The target is the hydrogenase 3 maturation endopeptidase HyCI from a Thermoprotei archaeon: MTSSARRDGERKLEELVARVSQRGGRVLILCIGNPLRGDDAFGYLVYRRLKEMGVSTVIYAGSTPENVMGLIARARPSLLIVVDALMGGRSGELVIASLPEVKSPLPLTTHSLPLDVLVRLAGLRPSQVVVLGAYASRLEFGAKPSDEIVGAAEEAALLLLRALSTCRA

The starting binder is a nanobody, numbered sequentially along its chain: QVQLVESGGGLVQAGDSLRLSCAASGRYPSVARLGWFRQAPGKERERVASIARLVDDTDYADSVKGRFTISRDNAKRTLYLQMNTLKPEDTAVYYCAARTYDFENYWGQGTQVTVSS

Predicted starting complex, target first:
């Protein structure tokens, strides 16, 4: 069930995208994950769906997001939306959170570097970063993504599409 | 690159209806939102209506609500504006616009709509 907290996150994301656009800034989406490791496919599935829908402002980093930090730094986004599987919650549940609101670490991504390190490598402040994540439960190599993660990826892609289509820009 | 060409403008009487069309070409899949703007002599260009390309999300200026309807046909890559109950105050050059997911804007050349009293 979609909660009112999730709807609040969606509205805040739309407002943030609109503000960035009004200031002439750039929004960039970074998708992370290994499609051969079960639910770690989340970022790949979102990436594929966005590309199918014609969104051009999305980068897929596979399992090595550090390799694209230079590209992100050169793009100089005003807002980076990081799409990645998360650990430590209910499988398939979507989370929308800004990075500075987390005093305790967010459950780490399924990858080697913490997100706050990655954003500093890209030359960004945490206030420029929003995480759109889904909690993963199945991560074995060769496993198919769970039905929950496939559904979460479709929902995340539509959410991002709505934010980027905002009339408030 | 997105190219936009308007048609359907003309001279009509107050109370009449008119339908504007806008043909889009080029990288249409990059378009996030389409819209109609107008500029009357001596005034700033104003938004009339807009619609998202892939979802049914519309927005209208207060001055046209209930009289104008925006729509699009993605298969034909065409945007429409149905203008009913036209008033002399609707007289303007009407522009088709497209905004991409990268927040770039593209404009047509405009079509004149003149509403006589």

Every structure and binding outcome here comes from prediction, and none has been measured.

The first round tries Phe103→Val in the binder's CDR3, where the phenyl ring rests against target Val17, Ser21, Leu164 and Ala169. The variant ranks lower than the starting design and has no reliably predicted pose. Valine is also hydrophobic, but probably too short to cover this largely nonpolar patch.

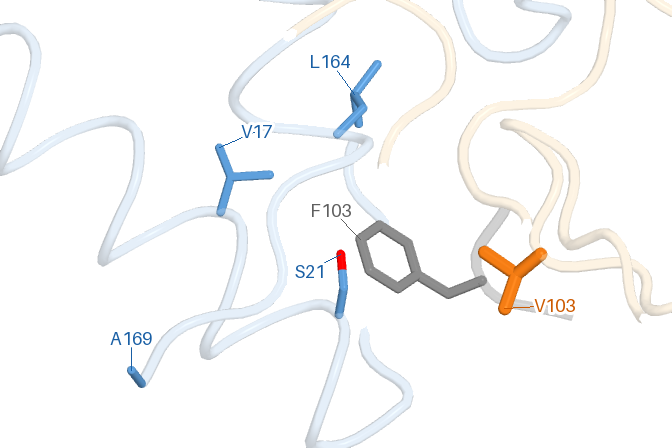
Phe103→Val, with the old side chain in gray, the new one in orange, and target Val17, Ser21, Leu164 and Ala169 in blue. Only one of the repeated predictions is pictured each time, with dashes for its possible hydrogen bonds; the description keeps to bonds found in a majority of the models.

Round two makes Asp102→Leu, replacing a CDR3 residue that hydrogen-bonds to Ser56 and lies against Thr57 in a target loop. Predicted binding is greatly reduced, and the complex cannot be modelled with confidence. Leucine resembles aspartate in shape, but its side chain cannot accept a hydrogen bond, which suggests that polarity matters here.

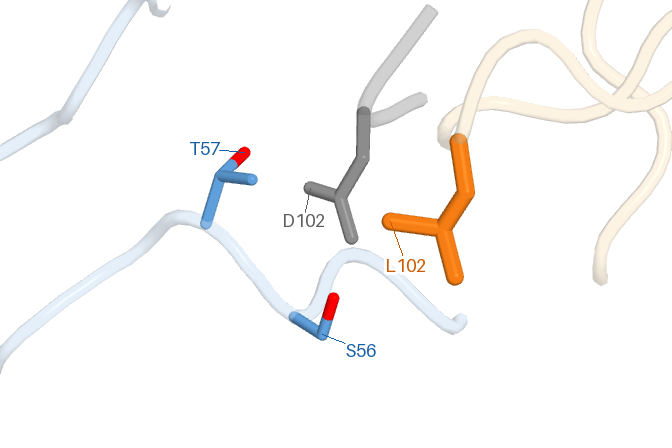
Asp102→Leu beside target Ser56 and Thr57.

In round three, Asp102→Ser offers the same target pair a small hydroxyl group. The variant comes out behind in the prediction. With no dependable pose the reason is uncertain, but serine may lack the reach or the charge of a carboxylate.

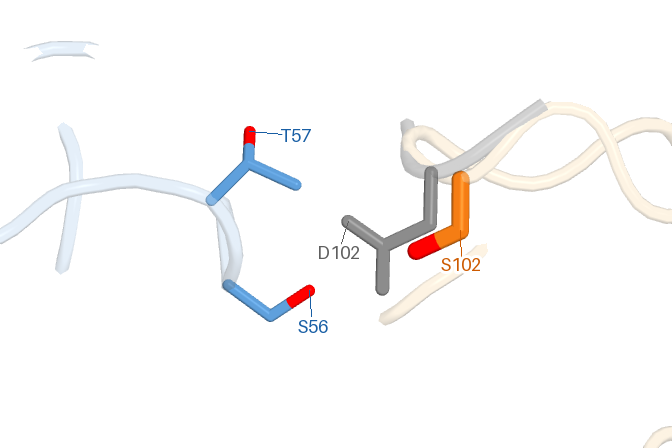
Asp102→Ser with target Ser56 and Thr57.

Round four tests Asp102→Thr, again at the contact with target Ser56 and Thr57. This variant ranks far lower, and its placement is uncertain. A hydroxyl again seems a poor substitute for the acid, and threonine's branching may add a steric cost. The starting sequence remains the working design.

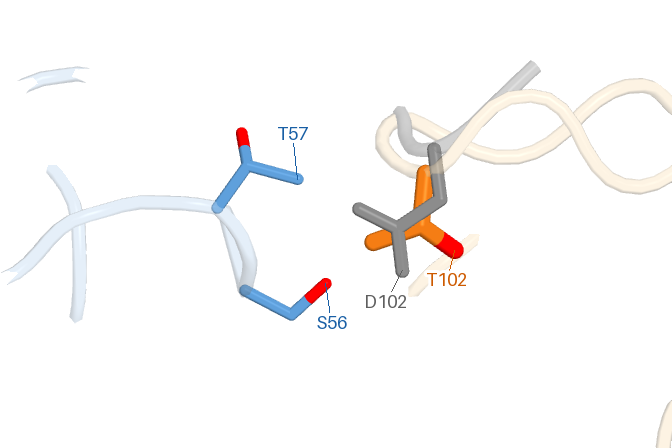
Asp102→Thr laid onto the earlier design's pose, near target Ser56 and Thr57.

Round five combines Pro29→Ser/Arg53→Gln. The CDR1 proline only grazes target Met53 and Gly54, and the CDR2 arginine just reaches Met53. Predicted binding is improved, and both replacements enter the working design.

Binder Ser29 now brushes target Glu52 and Met53, while Gln53 has no lasting contact. The gains appear elsewhere, as binder Ala32 settles against target Ser165 and binder Tyr101 against Met53. Removing a rigid proline and a long cationic side chain may let the loops seat differently, but neither replacement can be credited alone.

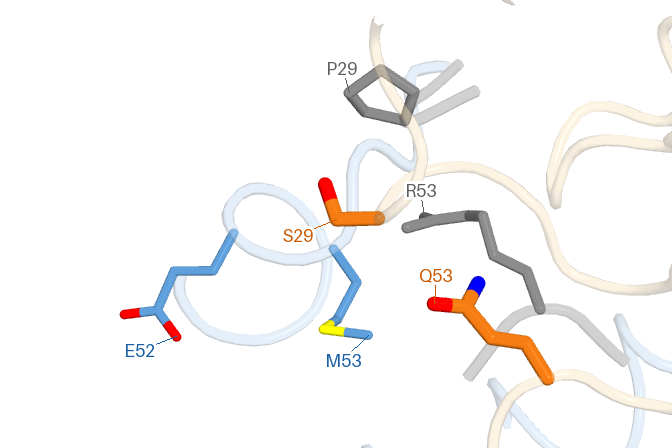
Pro29→Ser/Arg53→Gln with target Glu52 and Met53.

Round six makes Leu54→His in CDR2, where the leucine now touches target Met53 and Leu161. The variant ranks higher and becomes the working design.

Histidine keeps only the Met53 contact, but binder Val55 now meets target Arg162, binder Phe103 reaches target Val27, and binder Arg99 hydrogen-bonds to the backbone of target Ala169. In exchange, binder Tyr101 leaves Met53, and Asp102 loses its packing and backbone bond to target Ser56 while still bonding to that side chain. The flat, polar ring may suit this edge of the site by allowing its neighbors to shift.

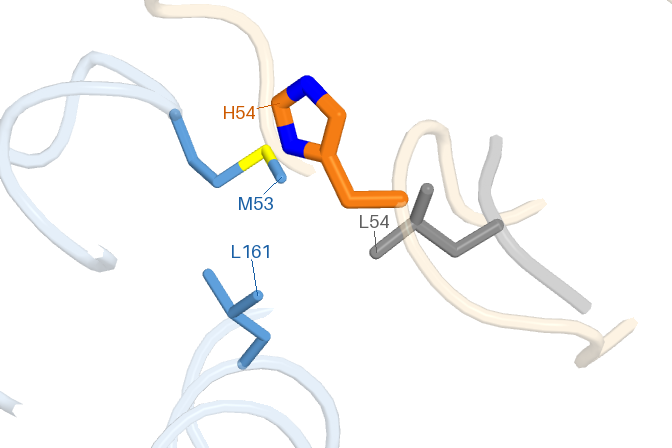
Leu54→His with target Met53 and Leu161.

Round seven pairs Ser50→Gly/Tyr101→Arg. The CDR2 serine makes glancing contact with target Cys167, while the CDR3 tyrosine lies on target Val55, Leu161 and Leu164. The variant is expected to be a much weaker binder, and no convincing pose emerges. A charge facing those aliphatic residues is a plausible cause, although the flexibility of glycine could contribute.

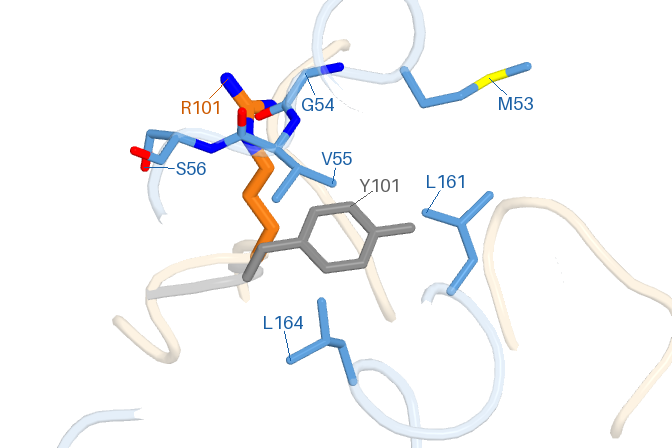
Tyr101→Arg laid onto the earlier design's pose, among target residues including Val55, Leu161 and Leu164.

In round eight, Tyr101→Asp alone changes the residue covering that hydrophobic cluster. The variant falls far behind in the prediction and cannot be placed reliably. Aspartate removes the broad ring and brings a charge that is costly to bury, so this patch probably needs a large, uncharged partner.

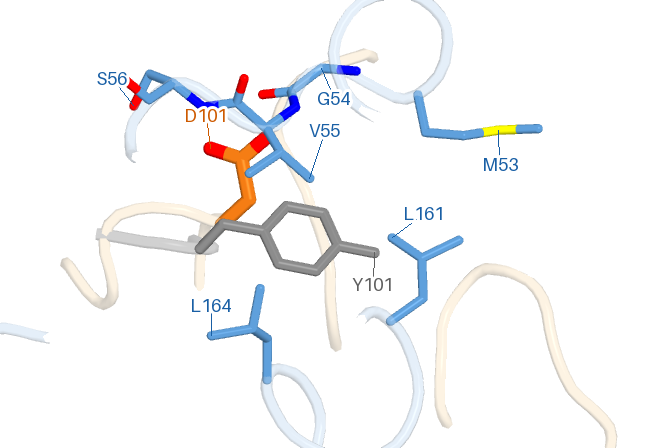
Tyr101→Asp superimposed on the earlier design's pose, near target Val55, Leu161 and Leu164.

Round nine tries Arg99→Phe/Phe103→Leu in CDR3. The arginine hydrogen-bonds to the backbone of target Leu164, Ser165, Thr166 and Ala169, and the phenylalanine now rests on target Ser21 and Val27. Predicted binding is sharply reduced, with no trustworthy pose. A phenyl ring at position 99 cannot donate those hydrogen bonds, and leucine at 103 offers less surface, so either or both may be responsible.

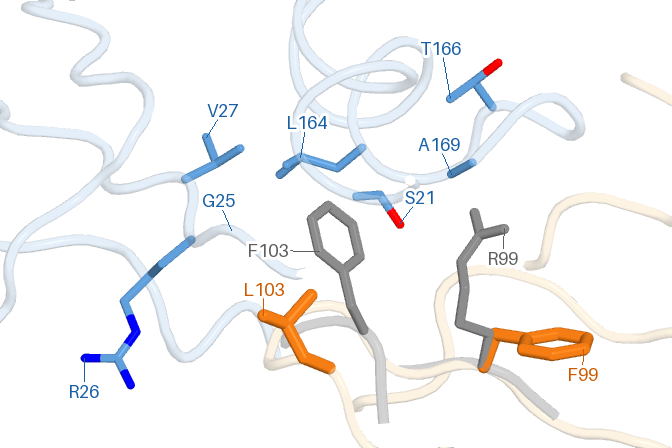
Arg99→Phe/Phe103→Leu laid onto the earlier design's pose, near target Ser21, Val27, Leu164, Thr166 and Ala169.

Round ten, Arg99→Glu, reverses the charge facing the same stretch of target backbone. The variant ranks far lower and has no settled binding position. The target's last helix ends here, and helix C-termini expose carbonyl oxygens that welcome a cationic donor. Glutamate would probably be repelled by them.

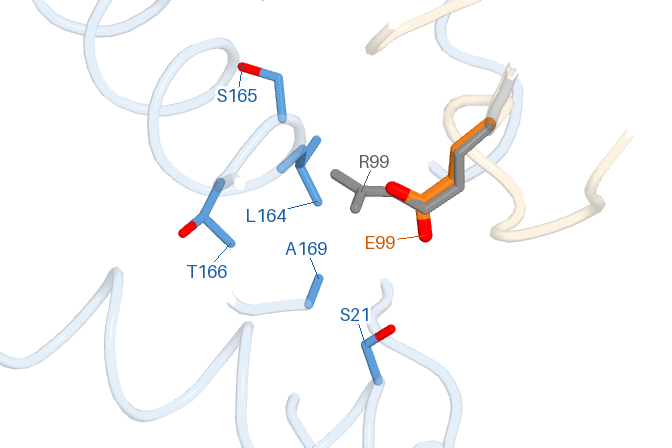
Arg99→Glu superimposed on the earlier design's pose, near target Leu164, Ser165, Thr166 and Ala169.

Round eleven enlarges the CDR2 ring touching target Met53, through His54→Trp. The result is expected to be a weaker binder. Tryptophan stays against Met53 and adds a hydrogen bond to its backbone, and binder Tyr101 gains contact with target Gly54. However, binder Asp102 loses its hold on target Ser56 and Thr57. The extra bulk seems to gain a local interaction at the expense of more useful ones in CDR3.

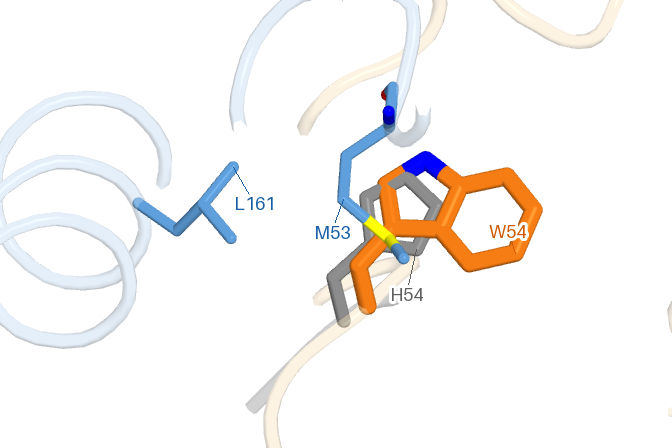
His54→Trp with target Met53 and Leu161.

Round twelve makes Tyr101→Lys/Phe103→Leu, exchanging the ring on target Val55, Leu161 and Leu164 and the ring on target Ser21 and Val27. The prediction puts the variant far behind and leaves its pose unresolved. This fits the other charged replacements at position 101, though the leucine's share cannot be separated.

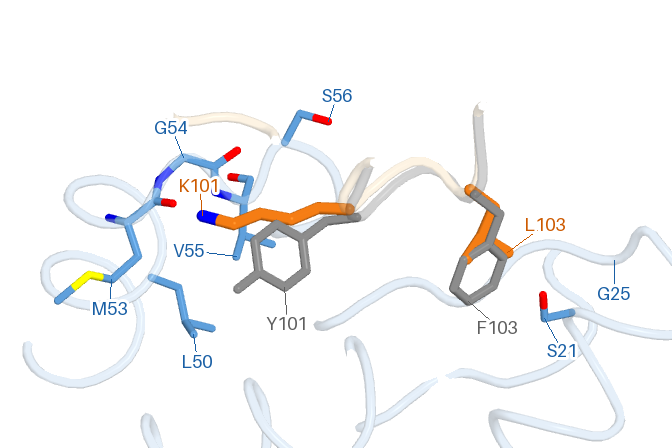
Tyr101→Lys/Phe103→Leu laid onto the earlier design's pose, near target Ser21, Met53, Val55 and Ser56.

In round thirteen, Ala32→Ser adds a hydroxyl to the CDR1 methyl group resting on target Ser165. Predicted binding is reduced. The serine keeps that contact, but binder Arg99 gives up its backbone bonds to target Ser165, Thr166 and Ala169 and gains a hydrogen bond to target Ser21. Even this small addition appears to disturb the arginine's fit at the helix end.

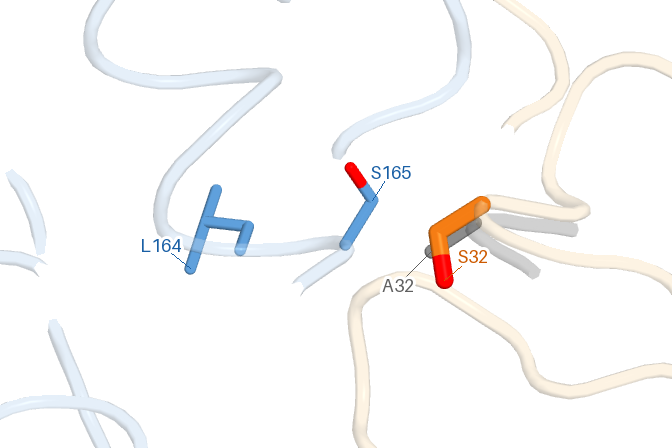
Ala32→Ser beside target Leu164 and Ser165.

Round fourteen, Asp102→Glu, lengthens the acid that bonds to target Ser56 and touches Thr57. The variant comes out ahead in the prediction and is carried forward as the working design. Glutamate keeps both interactions, while binder Arg99 loses its backbone bond to target Ala169, so the contacts do not explain the gain. Given the results for leucine, serine and threonine, the carboxylate seems to be what matters, and a longer tether may position it more comfortably.

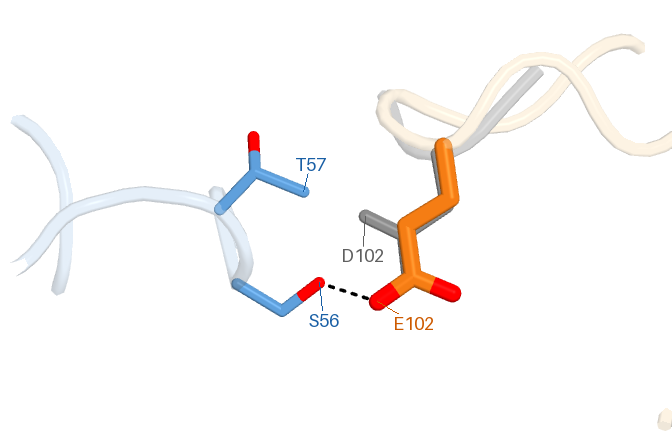
Asp102→Glu with target Ser56 and Thr57.

Round fifteen tests Arg33→Asp in CDR1, where the arginine hydrogen-bonds to the backbone of target Ser165 and lies along Cys167. The variant ranks far lower, with no clear arrangement on the target. As at position 99, an acid is probably a poor partner for a backbone carbonyl.

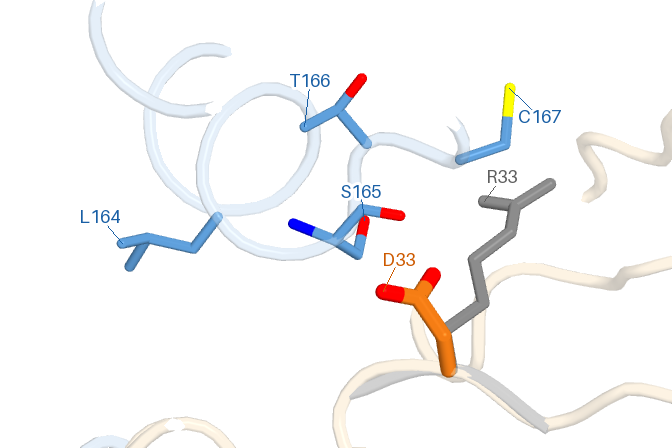
Arg33→Asp laid onto the earlier design's pose, near target Leu164, Ser165, Thr166 and Cys167.

Round sixteen puts a nonpolar side chain at the same contact with target Ser165 and Cys167, through Arg33→Leu. Predicted binding is greatly reduced, and the pose is again uncertain. Since a neutral residue also fares badly, repulsion alone is an unlikely explanation at this position. Arginine's reach and hydrogen bonding probably matter in themselves.

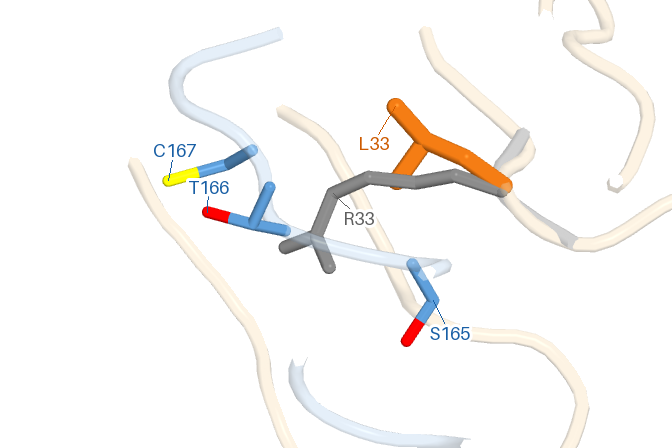
Arg33→Leu superimposed on the earlier design's pose, near target Ser165, Thr166 and Cys167.

The best design overall carries Pro29→Ser/Arg53→Gln/Leu54→His/Asp102→Glu. It ranks far higher than the starting nanobody, and its interface is predicted with moderate confidence.

Its sequence is: QVQLVESGGGLVQAGDSLRLSCAASGRYSSVARLGWFRQAPGKERERVASIAQHVDDTDYADSVKGRFTISRDNAKRTLYLQMNTLKPEDTAVYYCAARTYEFENYWGQGTQVTVSS

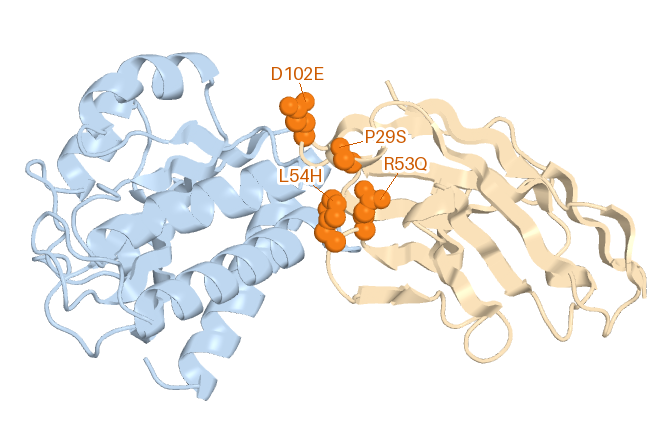
The whole final complex, with the target in pale blue, the binder in pale orange, and the side chains that differ from the start as orange spheres.

The predictions favor a binder that offers long, cationic hydrogen-bond donors to the end of the target's last helix. Binder Arg33 and Arg99 fill this role against the backbone of target Leu164 to Thr166, with a small alanine at position 32 resting on Ser165. The adjoining nonpolar surfaces appear to prefer aromatic rings, with binder Tyr101 on target Val55, Leu161 and Leu164, and binder Phe103 on target Val17, Ser21 and Val27. Binder position 102 does best with an acid, preferably glutamate, facing target Ser56 and Thr57. Against target Met53, histidine at binder position 54 is favored over both leucine and tryptophan, while binder Ser29 and Gln53 are supported only as a pair.

The predictions disfavor acidic or nonpolar substitutes for either arginine, a charge at 101, a neutral residue at 102 and a smaller aliphatic side chain at 103. They also caution against added bulk at 32 or 54, where a replacement can keep its own contact while apparently pulling CDR3 away from its partners.